A binder for this site on maltodextrin glucosidase from Escherichia coli has to reconcile two kinds of chemistry. The surface consists largely of short strands, where backbone groups and small nonpolar side chains lie exposed, yet it also carries carboxylates, which are costly to take out of water. The binder examined here is a nanobody of 118 residues. Its structures and binding outcomes are all computational predictions, with no affinity measurement behind them.

Target sequence: MLYAEDNVVVFVRVLNQQRVLVAINRGEACEVVLPASPFLNVAQWQRKEGHGQLTNGILALPAISATVWMN

Starting nanobody: QVQLQESGGGLVQAGGSLRLSCAASGSTDSIIVTGWYRQAPGKEREFVAAITSDGRTNYADSVKGRFTISRDNAKNTVYLQMNSLKPEDTAVYYCAVRLHEKRLSQYWGQGTQVTVSS

Backbone model:
Amino acid sequence: MLYAEDNVVVFVRVLNQQRVLVAINRGEACEVVLPASPFLNVAQWQRKEGHGQLTNGILALPAISATVWMN
Amino acid sequence: QVQLQESGGGLVQAGGSLRLSCAASGSTDSIIVTGWYRQAPGKEREFVAAITSDGRTNYADSVKGRFTISRDNAKNTVYLQMNSLKPEDTAVYYCAVRLHEKRLSQYWGQGTQVTVSS
């Protein structure tokens, strides 16, 4: 669990050699600064679902959204 | 508590430039990230750009290469330099900050209108 509050949840799952980052925002549009983590030092997260944007540890999440990245 | 004041909006021709300012007052030492959002009539509010207190930046794909976010720490002000403006950039632009507190909080400005004519 990388981030959690009433409306926003961000977490990573690892399956074999693949990492999946999920961000769910059930509230208004917002940004979240992710904590330093070995899982987040990888520069090449690819967005597979949704419209959230992740650069330099800054997650920008649309209102009422879910976004999935894989590495 | 943080109060935000946007300024610098206006009417500009396509291809032109504007610089928006977001001046923060109050408990500004607690700000961890400042962002710009925009909302056009009939559309959802969308992310434009953000800058962290330590200087990292993130830009929406639609504005990369045209917009630049920056900070002036002495003035507690974040700027959005908007170049090569297009009619689709027309919107009310809002700044928002997220604070580092026990309960995470986000504060919004009142917005400034940007209108780009062709």

Both chains are numbered sequentially, without an antibody numbering scheme. In the starting model, the binder's CDR1 and framework residues Tyr37 and Trp108 lie along the target's Glu28 to Val33, CDR2 meets the target's Thr55 to Ile58, and CDR3 reaches the target's Tyr3, Glu5, Cys30 and Glu31. Each mutant is compared with the reference, the best design up to that point, which is initially the starting nanobody.

With leucine in place of Ile32 in CDR1, predicted binding is unchanged. Isoleucine only grazes the target's Val33, whereas leucine rests against it. The two isomers are similarly hydrophobic, and the closer contact apparently adds too little to displace the reference.

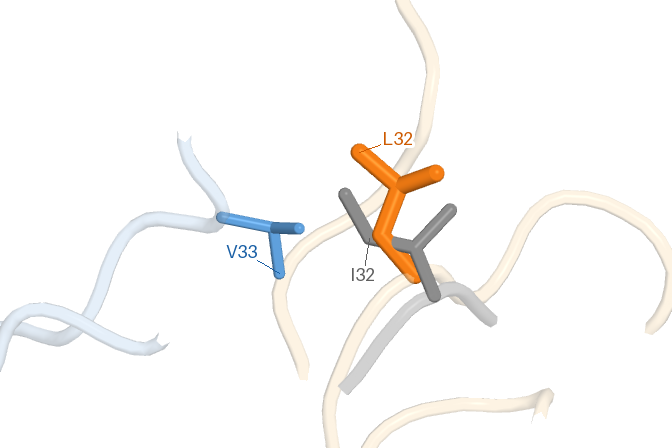
Leucine in place of Ile32 beside the target's Val33, with the old side chain gray, the new one orange and target residues blue. In every panel, a dashed line is a polar contact in that particular model; the text goes by what most predictions agree on, which may be fewer bonds.

Lysine in place of Arg98 in CDR3 is predicted to be neutral. Arginine forms a salt bridge with the target's Glu5 and hydrogen bonds to its Tyr3 and Glu31 backbone. Lysine keeps only the salt bridge, suggesting that charge matters more here than the additional bonds. Arginine stays.

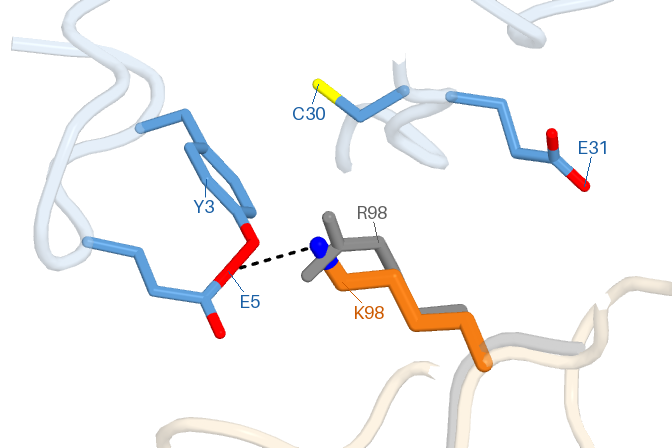
Lysine in place of Arg98, with the target's Tyr3, Glu5, Cys30 and Glu31.

A mutant with tyrosines in place of both Ile32 and Val33 ranks worse. The binder's Val33 originally packs against the target's Glu31 and Val33, but the mutant cannot be placed reliably on the target. Two aromatic rings may crowd this part of CDR1, although their separate effects are unknown.

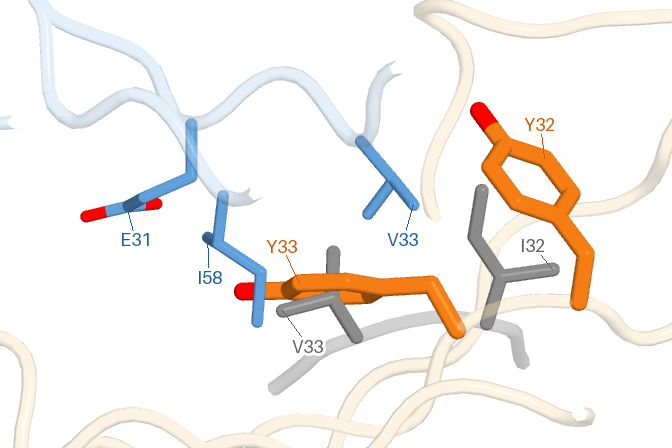
Tyrosines in place of Ile32 and Val33, with the target's Glu31, Val33 and Ile58.

Lysine in place of Leu104 in CDR3 is predicted to improve binding, and this mutant becomes the reference. Leucine lies against the target's Tyr3 and Glu5, while lysine finds no lasting partner. The binder's Ser105 gains a hydrogen bond to the target's Glu5, and Arg98 loses its bond to the target's Tyr3. These contacts do not readily explain the gain, though a positive charge may suit the acidic surroundings.

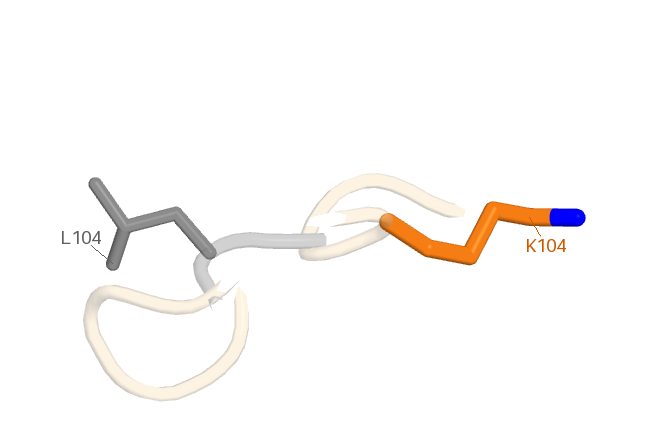
Lysine in place of Leu104, with the earlier binder superimposed on the mutant's pose and no target residue near enough to draw.

Phenylalanine in place of Arg98 is computed to be strongly unfavorable. In the reference, arginine pairs with the target's Glu5, bonds to its Glu31 backbone and packs against its Glu31 and Val32. The mutant has no dependable pose, plausibly because a phenyl ring supplies neither the charge nor a hydrogen bond donor.

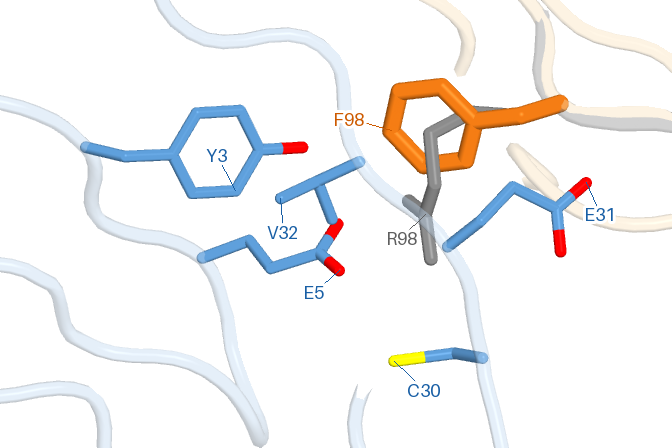
Phenylalanine in place of Arg98, overlaid on the reference pose near the target's Glu5, Glu31 and Val32.

Combining alanine in place of Asn58 in CDR2 with glycine in place of Ser105 leaves predicted binding unchanged. Alanine preserves packing against the target's Thr55 and Ile58 but loses the bond to the Ile58 backbone, and glycine gives up the bond to the target's Glu5. Meanwhile the binder's Lys104 forms a salt bridge with the target's Asp6, and Phe47 reaches the target's Gln53. Gains may offset losses, and neither swap is kept.

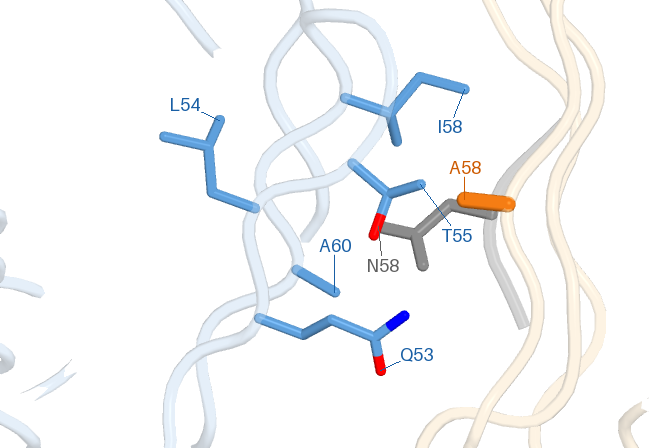
Alanine in place of Asn58, with the target's Gln53, Thr55 and Ile58.

Histidine in place of Thr57 in CDR2, together with aspartate in place of Ala96 in CDR3, is predicted to impair binding severely. Thr57 bonds through its backbone to the target's Asn56, and Ala96 sits just within reach of the target's Glu31. The mutant's placement is uncertain. Repulsion between aspartate and that glutamate is plausible, but histidine may also contribute.

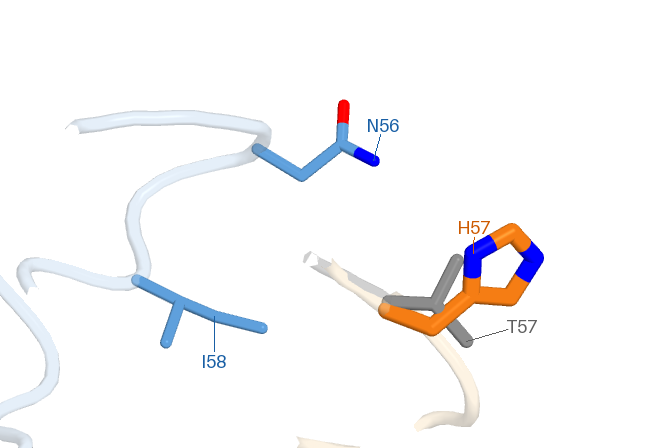
Histidine in place of Thr57, overlaid on the reference pose beside the target's Asn56 and Ile58.

For methionine in place of Thr52 in CDR2 and glycine in place of Ser105, predicted binding is greatly reduced. Threonine's packing against the target's Ile58 and serine's bond to its Glu5 give way to an unreliable model. Since the glycine is tolerated alongside Ala58, suspicion falls on the longer methionine, although it is not tested alone.

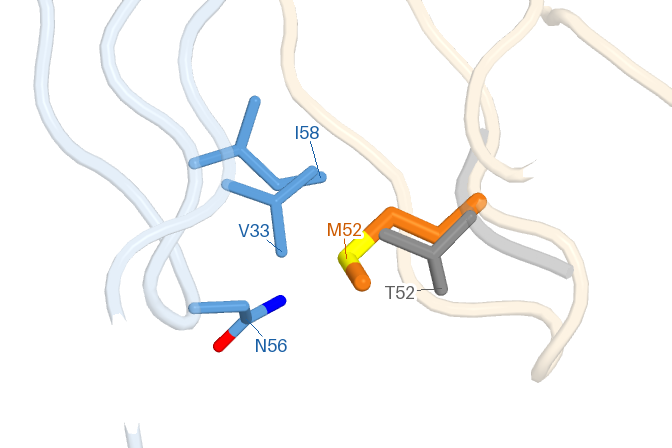
Methionine in place of Thr52, with the target's Val33, Asn56 and Ile58.

The mutant carrying histidine in place of Asn58 and lysine in place of Arg98 ranks far worse. No convincing pose emerges, leaving both the asparagine's contacts with the target's Thr55 and Ile58 and the arginine's salt bridge without clear replacements. The ring may fit poorly against the strand, or lysine, neutral in the starting design, may be less acceptable in this background.

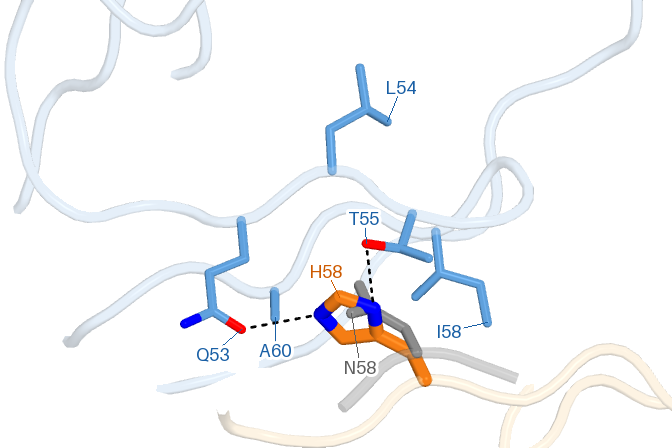
Histidine in place of Asn58, with the target's Gln53, Thr55 and Ile58.

Tryptophan in place of Arg98 is predicted to be highly deleterious. Indole can donate a hydrogen bond, but it cannot reproduce arginine's salt bridge to the target's Glu5, and the mutant has no well-defined position. As with phenylalanine, aromatic surface seems a poor substitute for a flexible cation.

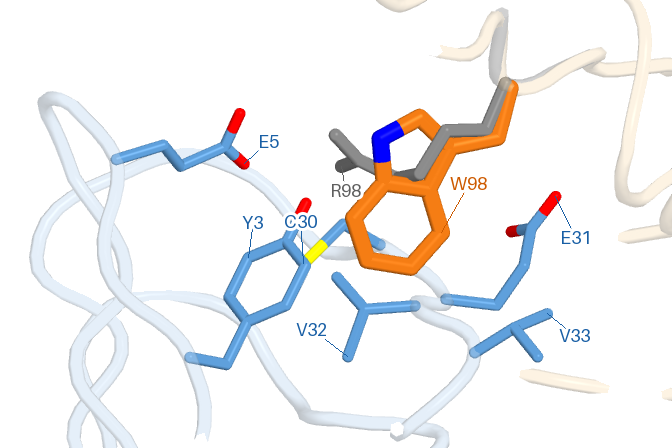
Tryptophan in place of Arg98, overlaid on the reference pose near the target's Tyr3, Glu5 and Glu31.

With aspartate in place of Gly35 in CDR1, predicted binding is sharply reduced. Glycine's backbone forms a hydrogen bond to the target's Glu31, whereas the mutant yields no trustworthy complex. The swap probably introduces both bulk and like charge where that glutamate approaches the main chain.

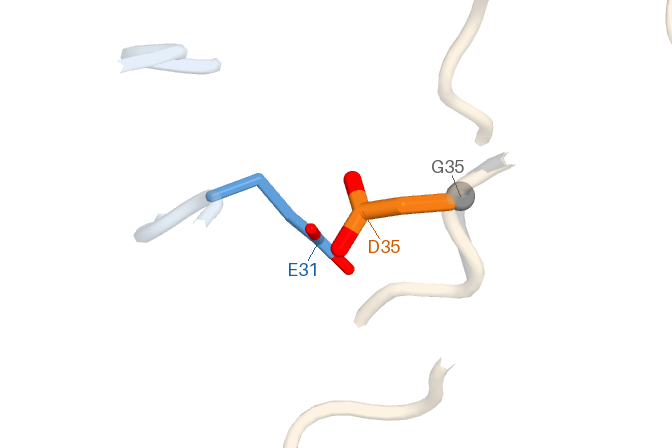
Aspartate in place of Gly35, overlaid on the reference pose beside the target's Glu31.

Asparagine in place of Gln106 in CDR3 is computed to be unfavorable. Glutamine bonds to the backbone of the target's Ala29 and packs against its Cys30; asparagine, one methylene shorter, bonds to its Glu31 instead. The binder's Arg98 also loses its packing, and Ser105 its bond to the target's Glu5. Reach therefore appears to matter at this position.

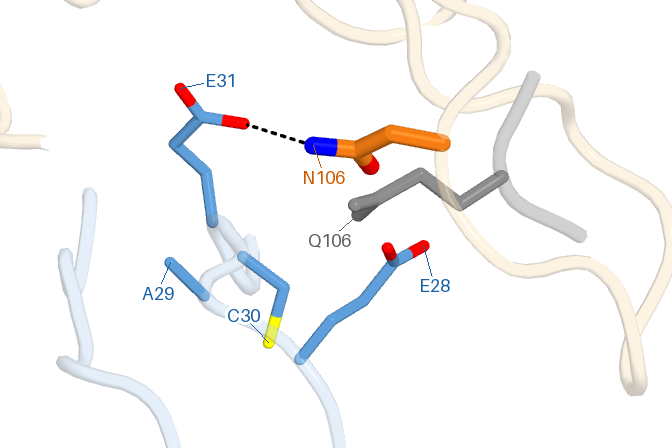
Asparagine in place of Gln106, with the target's Glu28, Ala29, Cys30 and Glu31.

Phenylalanine in place of Tyr59 in CDR2, paired with tyrosine in place of Arg98, ranks much worse. Tyr59 only brushes the target's Gln53, while Arg98 holds the salt bridge to its Glu5. The mutant's pose is unresolved. The result resembles the other aromatic swaps at position 98, though a contribution from position 59 cannot be excluded.

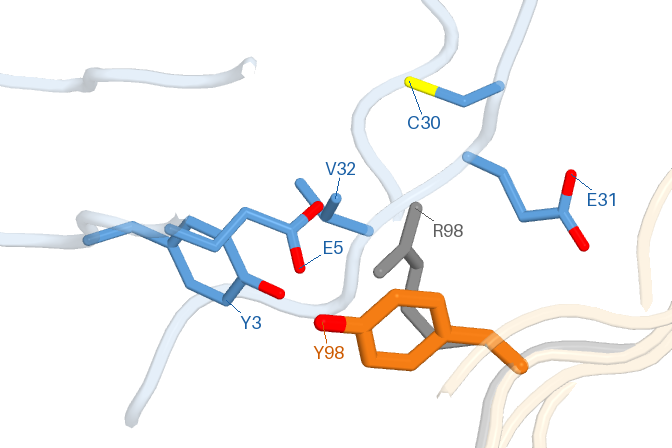
Tyrosine in place of Arg98, overlaid on the reference pose near the target's Glu5, Glu31 and Val32.

Histidine in place of Tyr59, paired with arginine in place of Gln106, is predicted to be beneficial, and both swaps enter the reference. Residue 59 now bonds through its backbone to the target's Gln53. Arginine retains glutamine's contacts with the target's Ala29 and Cys30 and adds salt bridges to its Glu28 and Glu31. The binder's Arg98 regains its bond to the target's Tyr3, while Ser105 loses its bond to the target's Glu5. A long cation suits two neighboring acids, but the credit cannot be divided between the swaps.

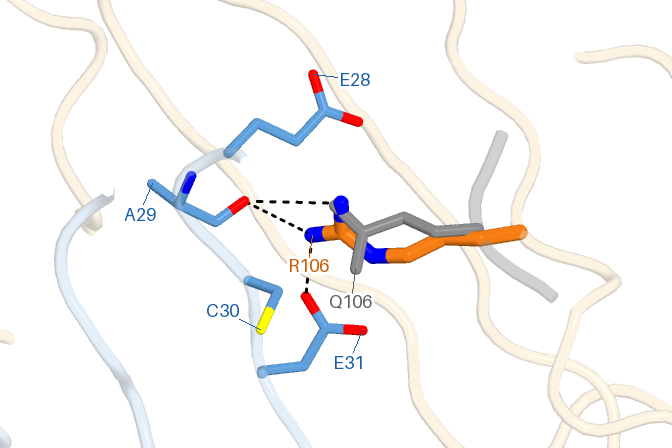
Arginine in place of Gln106, with the target's Glu28, Ala29, Cys30 and Glu31.

Glycine in place of Asn58 with alanine in place of Arg98 is predicted to impair binding markedly. Glycine abandons hydrogen bonds to the target's Gln53 and Ile58 backbone and keeps only slight contact with its Thr55 and Ile58. Alanine has no persistent partner, where arginine now bridges the target's Glu5 and Glu31. The binder's Trp108 also stops packing against the target's Glu28. A few new contacts elsewhere apparently cannot compensate for the two truncations.

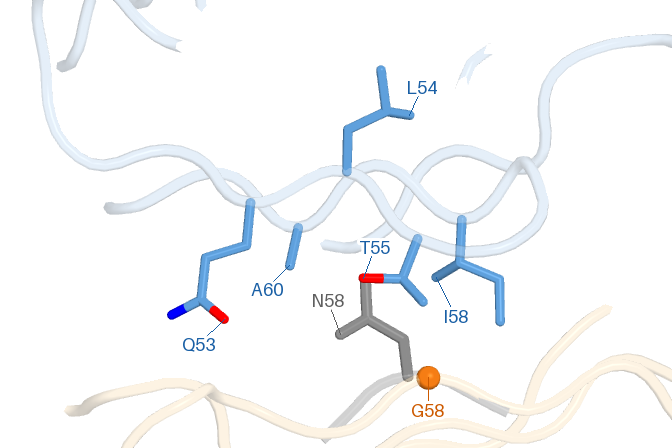
Glycine in place of Asn58, with the target's Gln53, Thr55 and Ile58.

Proline in place of Thr57 and serine in place of Arg98 are together computed to be very unfavorable. Proline maintains the backbone bond to the target's Asn56, but serine scarcely reaches its Glu31 and forms neither salt bridge. The binder's Tyr37 loses contact with the target's Cys30 and Glu31 backbone, and Trp108 its packing against the target's Glu28. The missing cation is a likely cause, though proline may also distort CDR2.

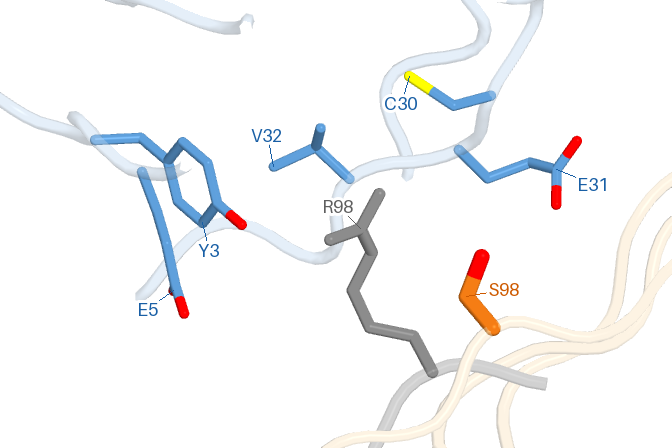
Serine in place of Arg98, with the target's Tyr3, Glu5 and Glu31.

Methionine in place of Ala50 in CDR2 ranks far below the reference. Alanine makes only marginal contact with the target's Glu31 and Ile58, and with methionine the complex can no longer be modelled with confidence. Whatever space lies between them is probably too small for a long side chain.

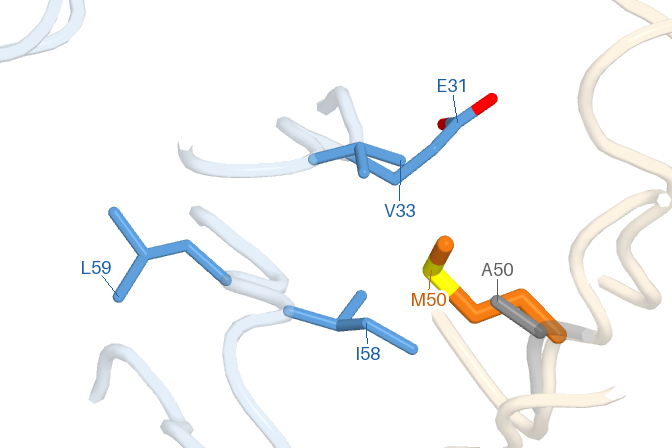
Methionine in place of Ala50, with the target's Glu31, Val33, Ile58 and Leu59.

With threonine in place of Val33 in CDR1, predicted binding is improved, and the mutant becomes the reference. Threonine keeps valine's packing against the target's Glu31 and adds a hydrogen bond to it, while giving up the target's Val33. The binder's Ala50 also settles against that glutamate, although Tyr37 and Arg106 lose bonds to the target's Cys30 and Ala29 backbones, respectively. A hydroxyl in place of a methyl group plausibly satisfies the carboxylate without adding bulk.

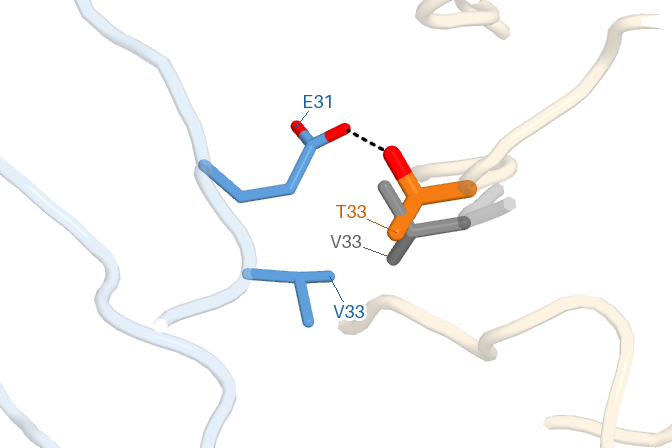
Threonine in place of Val33, with the target's Glu31 and Val33.

This mutant is the best design overall, carrying Thr33, His59, Lys104 and Arg106. It ranks far better than the starting nanobody, and its interface is predicted with confidence.

Final nanobody: QVQLQESGGGLVQAGGSLRLSCAASGSTDSIITTGWYRQAPGKEREFVAAITSDGRTNHADSVKGRFTISRDNAKNTVYLQMNSLKPEDTAVYYCAVRLHEKRKSRYWGQGTQVTVSS

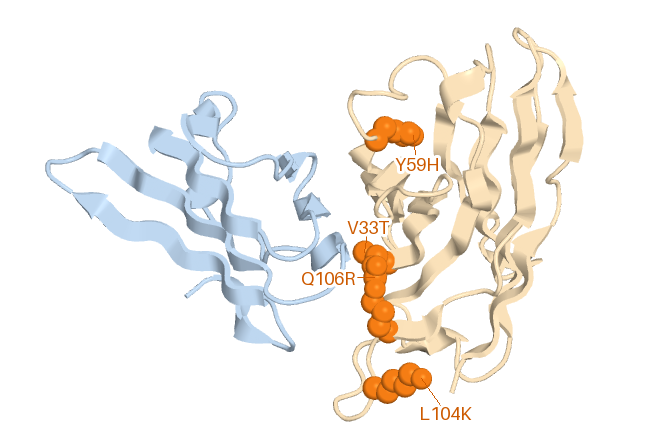
The final complex, with the target pale blue, the binder pale orange and the side chains that differ from the start as orange spheres.

The predictions favor a binder organized around the target's Glu31, which in the final model is engaged by hydrogen bonds from the binder's Thr33 and Tyr37 and a salt bridge from Arg106. Position 106 appears to need a long polar side chain, and position 98 a cation, whose partner in the final model is the target's Asp6 rather than Glu5. Lysine is preferred to leucine at position 104, even without a steady contact. The binder's Trp108 covers the target's Glu28 and Phe47 its Ala60, while compact side chains at binder positions 52 and 58 pack against the target's Ile58, supported by hydrogen bonds from CDR2 to the target's Gln53 and Asn56.

The predictions also favor keeping the binder's Gly35 and Ala50 small and avoiding acidic residues near the target's Glu31. Every mutant without a positive charge at position 98 ranks far worse. Larger side chains at binder positions 32, 33, 52 and 58 also warrant caution, although that evidence comes only from paired swaps.